# Mutating a minibinder against a RimJ/RimL N-acetyltransferase

The binder covers a strand near the N-terminus of its target, a bacterial protein N-acetyltransferase of the RimJ/RimL family, along with neighbouring strands, loops and helix ends. All structures and binding outcomes here are predictions, with no affinity measurements behind them.

Target sequence: MKVNLCSACDVPKLAEMNKYLIEDEKSDNPMQLVELEHRMSEFLDTDYNAYFFVEENEVVGYALVRNLPEGFYLRQFFIDRDFRRKHYGTQAFNELLKVLNTNNIGIDVLPWNERGLSFWKSLGFKEAAISMKLK

Starting binder: QDLDLPPFDEDGPYKFLIRNPDGIEVEATKLSDRELAKLARNQVNNLRRAFGVSLTDRYSYKFERKSDDLFVLTLYDADGNELGETTFRRLKD

Predicted starting complex, target first:
């Protein structure tokens, strides 16, 4: 599996995959594709970078990562449904860590996302904090 | 220290191969000058973390064009010793 750094020319594909990620997570985010493109372009103008995961010349997923002074924050991580049963999630994350050259990366997981939580714990993530809101 | 980026002599965007100090390479698709500048700034953080340099430590860096297709970002400690580098190699389409 290969990890490629994205640029502005990749924003349409990144936004398309972001729309699939929103659907998979059952988010109530109502953004349309053009709005997702604008937001993705804005991310890439900041300290965020996007990476494609490529297997046999096919893009199988992406990650959106913030480069912070003392570590990284993984904001979005997506593997296309056609490739999920091939352990590509674990493989992609491990290759991403090599590219980032880090042991300091954080992620947020919604508490009702049981499948996502199990996946990240299987990779060695441990709970660091619980975010709470009044209503 | 500010990151100085030399101007490109040819029209962009270009494809780049970015190599970290451990020899791990990442391909970047068709970067513009602005995107290269952003990535160079990101690599300062990556180099600092790789060599244990905190934000409050004294350090310096230099981004240089070594040849038509090769750019090098180098991190230095407070005494001016080279700690490590990241290379950006421009590839033809």
């Amino acid at each position: 599996m290969k990890v490629n750094l994205c640029s502005a020319c990749d924003v349409p594909k990144l936004a398309e995959m972001n729309k699939y990620l929103i659907e998979d997570e059952k988010s109530d985010n109502p953004m349309q594709l053009v709005e997702l493109e604008h937001r993705m372009s804005e991310f890439l103008d900041t300290d965020y970078n996007a990476y494609f995961f490529v297997e046999e010349n096919e893009v199988v997923g992406y990650a959106l990562v913030r480069n912070l002074p003392e570590g990284f924050y993984l904001r979005q991580f997506f593997i296309d449904r056609d490739f999920r049963r091939k352990h590509y999630g674990t493989q992609a994350f491990n290759e991403l860590l090599k590219v980032l050259n880090t042991n300091n990366i954080g992620i947020d997981v919604l508490p009702w996302n049981e499948r996502g939580l199990s996946f990240w714990k299987s990779l060695g993530f441990k709970e660091a904090a619980i975010s709470m809101k009044l209503k | 220290q500010d990151l100085d980026l030399p101007p490109f002599d040819e029209d962009g965007p270009y494809k780049f191969l970015i190599r970290n100090p451990d020899g791990i390479e990442v391909e970047a698709t068709k970067l513009s000058d602005r995107e290269l500048a952003k990535l160079a700034r990101n690599q300062v953080n990556n180099l600092r973390r790789a060599f244990g340099v905190s934000l409050t430590d004294r350090y310096s860096y230099k981004f240089e064009r070594k040849s038509d297709d090769l750019f090098v970002l180098t991190l230095y400690d407070a005494d001016g010793n080279e700690l490590g580098e990241t290379t950006f190699r421009r590839l033809k389409d």

Mutations always refer to the binder, and each design is made from, and compared with, the best design so far.

1. What does F16Y, in the binder's first strand, do? Predicted binding is improved, and the mutation is kept. Tyrosine adds a hydroxyl to the ring, but neither residue has a steady contact with the target, so the contacts do not explain the gain.

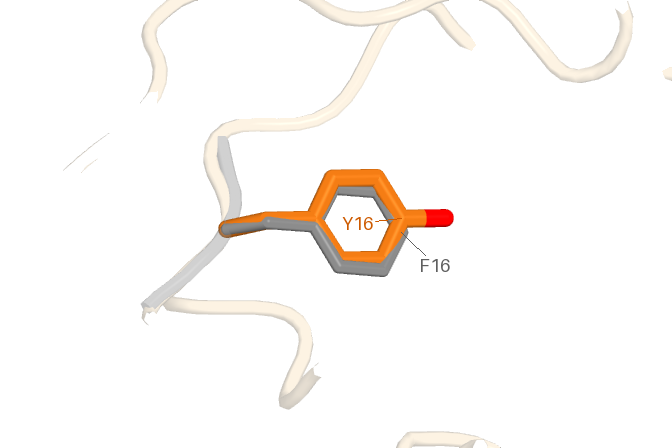
F16Y, with the old side chain gray and the new one orange; target residues, blue in close-ups, are too distant to appear. Here and below, any dashes link polar atoms that lie close in one sampled model; the description keeps to bonds found in a majority of the models.

2. How does L31M fare in the loop after the second strand? It ranks better and is carried forward. Leucine rests against target Ser7, while the longer, more flexible methionine also reaches target Leu5. Nearby, binder Thr29 gains hydrogen bonds to target Ser7 and Asp10, suggesting that the whole loop settles more favorably.

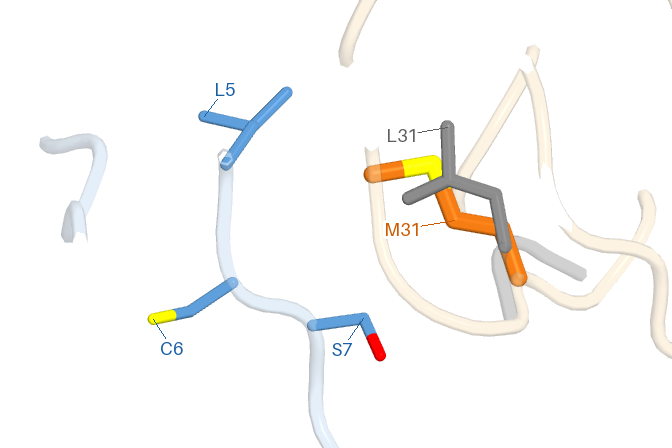
L31M beside target Leu5, Cys6 and Ser7.

3. What follows from E27R/N45D/R49W, spanning the second strand and first helix? The design is far less likely to bind, by the model, and cannot be placed reliably. Binder Glu27 loses the charge that pairs with target Lys2, and tryptophan is unlikely to reproduce Arg49's hydrogen bonds to target Asn67, Leu68 and Pro69. Either could matter, as could the new aspartate.

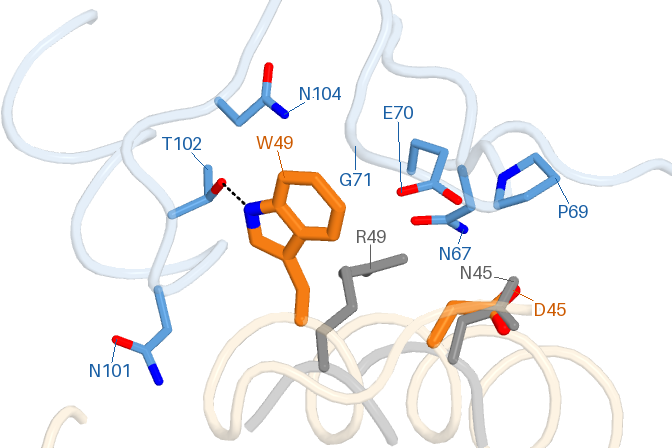
R49W and N45D, with target residues including Asn67, Pro69, Glu70 and Gly71.

4. Does P7E, in an early loop, make a difference? Predicted binding is essentially unchanged, and proline stays. Neither the rigid ring nor the acidic replacement steadily engages the target.

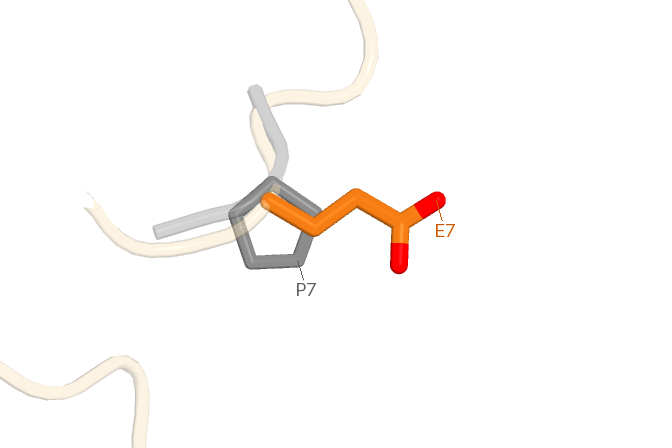
P7E, with no target residue near enough to show.

5. How does A28M/E35R/R49A, in the second strand and first helix, compare? It ranks far worse, with no dependable bound structure. Methionine adds bulk where alanine meets target Leu5, and arginine replaces a glutamate that accepts a hydrogen bond from the backbone of target Ala8. Binder Arg49 also loses its hydrogen-bonding group. The three effects cannot be separated.

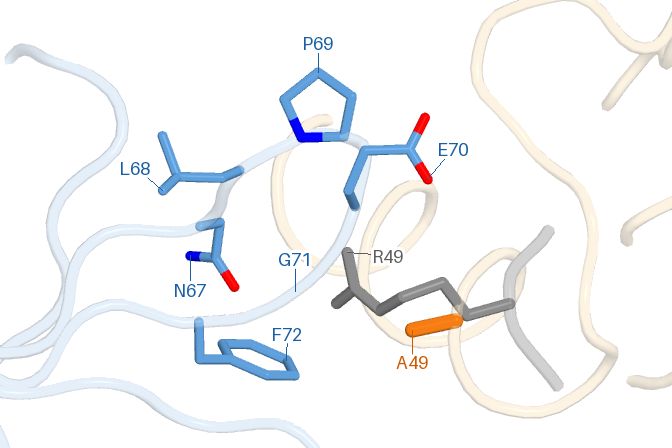
R49A beside the target stretch from Asn67 to Phe72.

6. What happens with I18V in the first strand? The ranking is about the same, and the mutation is not kept. Isoleucine only grazes target Leu5, so losing that touch with the shorter valine probably costs little.

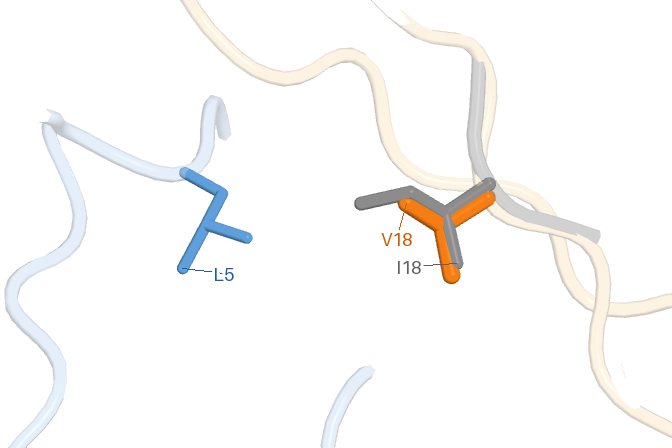
I18V near target Leu5.

7. What is the effect of R49L in the first helix? Predicted binding is reduced. Leucine still lies against target Glu70 and Phe72, and also Gly71, but cannot make arginine's hydrogen bonds to target Asn67 and the backbone of Leu68 and Pro69. Binder Met31 also loses its packing. Nonpolar contact seems to replace only part of what arginine supplies.

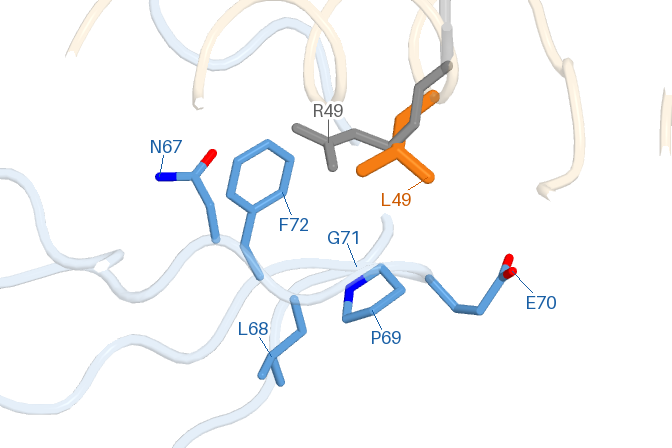
R49L with target residues Asn67 through Phe72.

8. And R48E, one position earlier? This is expected to be a much weaker binder, and its placement is uncertain. Arginine forms a salt bridge with target Glu70 and donates a hydrogen bond to the backbone of target Pro69. Glutamate can do neither and probably repels Glu70.

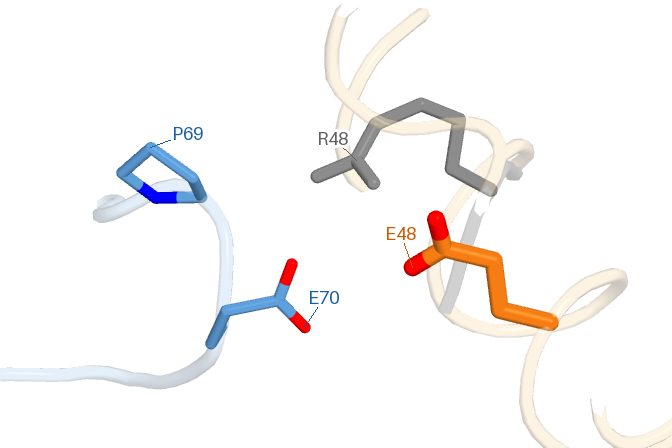
R48E laid onto the earlier design's pose, beside target Pro69 and Glu70.

9. How does a small polar residue fare in R49S? Predicted binding is greatly reduced. Of arginine's contacts, serine retains only packing against target Phe72, and binder Asn42 loses its hydrogen bonds to target Asn49 and Asn67. Serine appears too short for arginine's bonds and offers less surface than leucine.

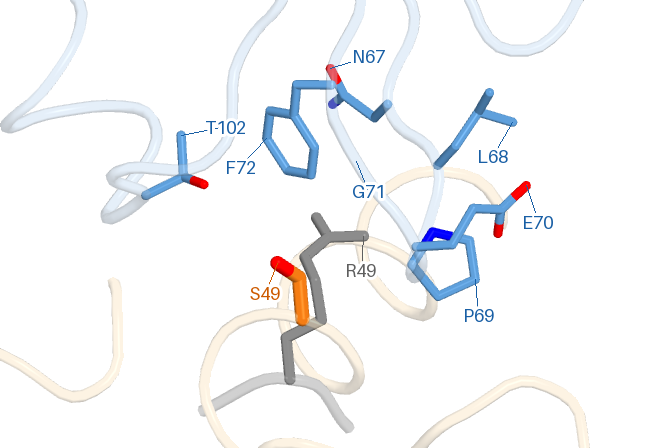
R49S with target Asn67 through Phe72, and Thr102.

10. What comes of I24K/E27M/R48Q, in the second strand and first helix? The design ranks far worse, and no reliable complex emerges. Neutral residues replace the binder's salt-bridge partners for both target Lys2 and Glu70, while the new lysine brings positive charge near target Lys98. Any of these may contribute.

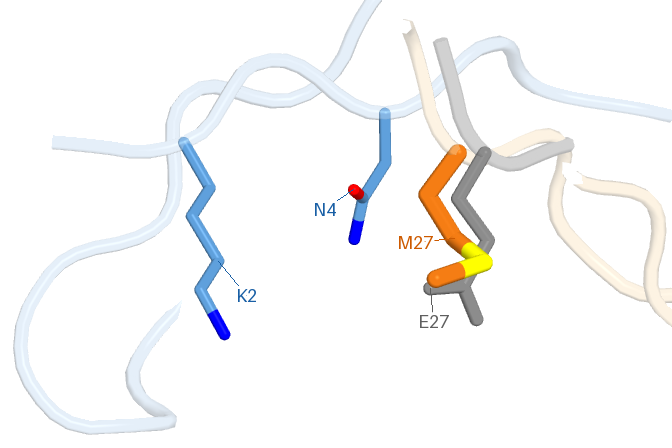
E27M beside target Lys2 and Asn4.

11. What about three nonpolar replacements in the same strand and helix, A28V/K38V/N45L? The model makes this design far less likely to bind. Binder Val28 still meets target Leu5, and Leu45 lies against the target from Asn67 to Pro69. However, binder Val38 cannot make lysine's hydrogen bonds to the backbone of target Leu44 and Thr46. The added packing apparently fails to compensate, though no single mutation is isolated.

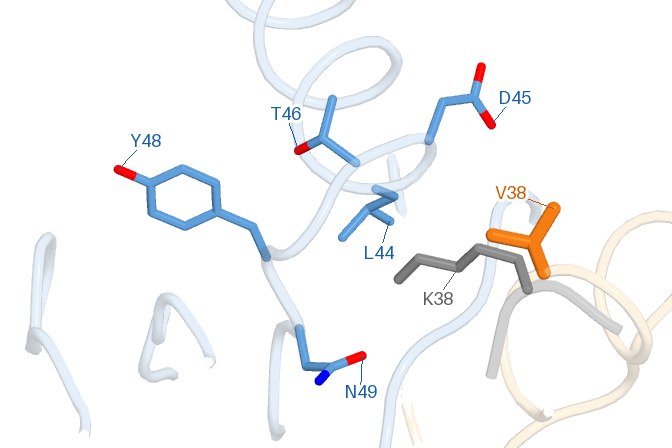
K38V among target Leu44, Asp45, Thr46, Tyr48 and Asn49.

12. How does K38E alone affect that helix's interface? A weaker binder is expected. Lysine donates hydrogen bonds to backbone carbonyls at the end of a target helix and lies against target Asp45. Glutamate loses those bonds and puts a negative charge beside the aspartate, a likely source of repulsion.

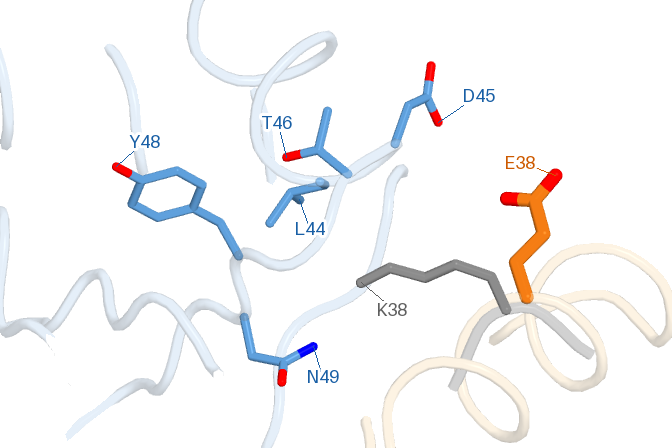
K38E near target Leu44, Asp45 and Thr46.

13. What does K30T do in the loop after the second strand? Predicted binding is sharply reduced. The hydrogen bond from this residue's backbone to target Ser7 disappears, and binder Thr29 loses its bonds to target Leu5 and Ser7. Since those bonds do not involve the lysine side chain, the branched threonine may act by changing the loop's shape.

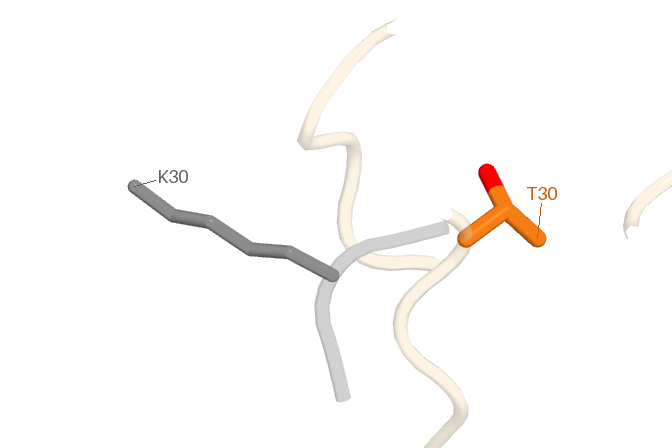
K30T, with the old binder laid onto the new pose and no target residue close enough to draw.

14. Where does E35T/N46T/L55G, in the first helix and following loop, rank? It ranks far worse. Binder Thr46 preserves the hydrogen bond to target Asn67, but Thr35 lacks glutamate's bond to the backbone of target Ala8. Binder Gly55 trades packing against target Pro69 for a backbone bond to target Glu70. The lost contacts may add up, although their shares are unknown.

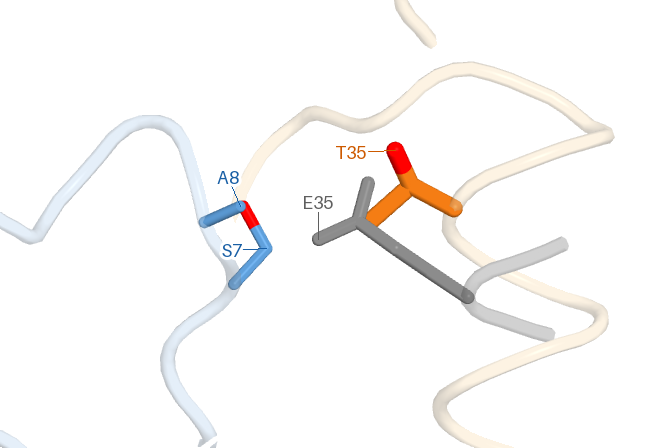
E35T beside target Ser7 and Ala8.

15. What results from N20D/A28T/S54A, in the first strand, second strand and a loop? Predicted binding is improved, and all three are carried forward. Where asparagine only brushes target Val99, binder Asp20 hydrogen-bonds to target Asn101, and binder Ile24 now packs against both. Binder Thr28 maintains contact with target Leu5, although Met31 loses it, and binder Ala54 gives up a faint touch on target Glu70. The closer fit around Asn101 is a plausible cause, but credit belongs to the combination.

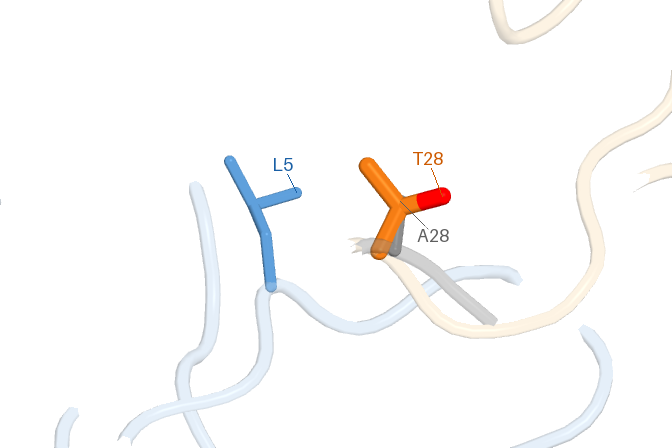
A28T beside target Leu5.

16. Does D4E/K30P/E64R, in two loops and the third strand, shift the prediction? It ranks about the same and is not adopted. Binder positions 4 and 64 make no lasting target contact before or after. Binder Pro30 preserves the backbone hydrogen bond to target Ser7, suggesting that loop geometry matters more here than lysine's charge.

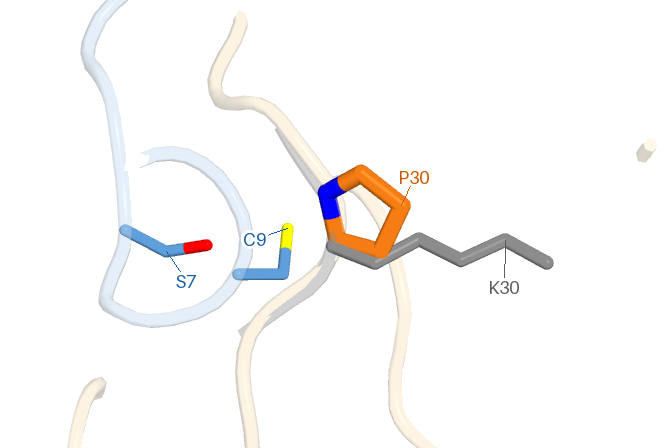
K30P near target Ser7 and Cys9.

17. How do the loop mutations K30P/L55A/N81K fare? Predicted binding is roughly unchanged, so the best design so far stands. Proline again retains the bond to target Ser7, and binder position 81 still has no steady contact. Binder Ala55 exchanges packing against target Pro69 for a backbone bond to target Glu70, a trade that seems tolerable in this combination.

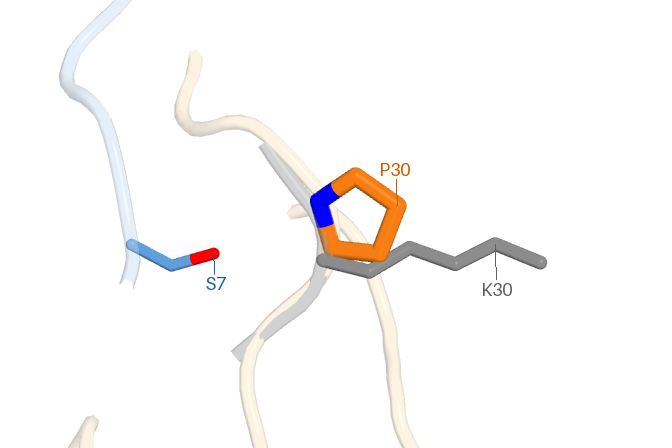
K30P beside target Ser7.

18. What does I18M/I24N/N45D do across the first two strands and first helix? It is expected to be a far weaker binder. Binder Met18, like isoleucine, only skims target Leu5, while Asn24 loses the packing against target Val99 and Asn101. Binder Asp45 touches target Pro69 but lacks asparagine's hydrogen bond to the backbone of target Asn67, and binder Asn42 also loses bonds. Disruption at either patch could explain the drop.

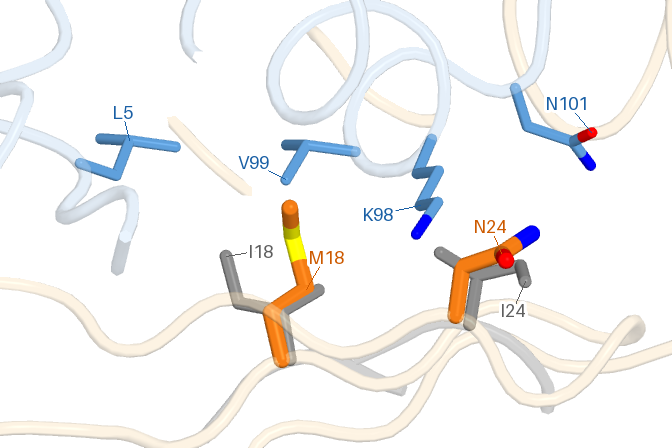
I24N and I18M with target Leu5, Lys98, Val99 and Asn101.

The best design overall is design 15, carrying F16Y/N20D/A28T/L31M/S54A. It ranks far better than the starting binder, and its interface is predicted with confidence.

Final binder: QDLDLPPFDEDGPYKYLIRDPDGIEVETTKMSDRELAKLARNQVNNLRRAFGVALTDRYSYKFERKSDDLFVLTLYDADGNELGETTFRRLKD

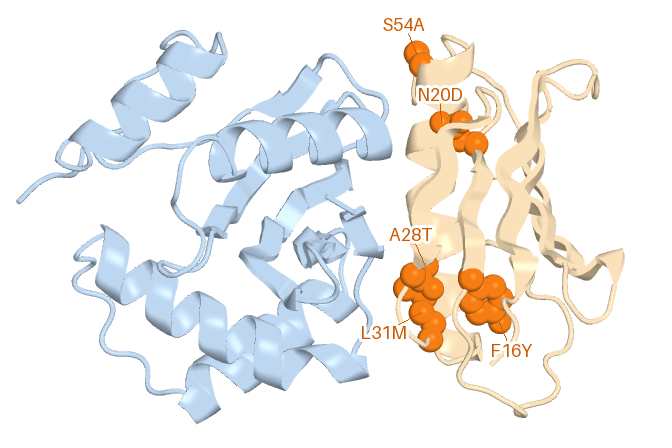
The final complex, with the target pale blue, the binder pale orange and side chains that differ from the start as orange spheres.

Along the binder's first helix, the predictions favor long, positive side chains facing the target's acidic residues and backbone carbonyls: Lys38 near target Asp45, and Arg48 and Arg49 at the loop containing target Glu70. Binder Asn42, Asn45 and Asn46 supply neutral amides that bond to target Asn67, while binder Glu35 accepts a bond from the backbone of target Ala8.

Along the second strand and its loop, they favor backbone pairing of binder Glu27 and Thr29 with target Leu5, with Glu27's acid facing target Lys2. Lysine or proline suits binder position 30, and methionine suits 31. Near target Val99 and Asn101, the favored design combines nonpolar binder Ile24 and Val26 with hydrogen-bonding Asp20 and Asp22.

The predictions argue against reversing the charge at binder position 38 or 48, shortening Arg49, or placing threonine at 30. Combinations that strip away established salt bridges or hydrogen bonds also tend to rank poorly, even when they add nonpolar contact.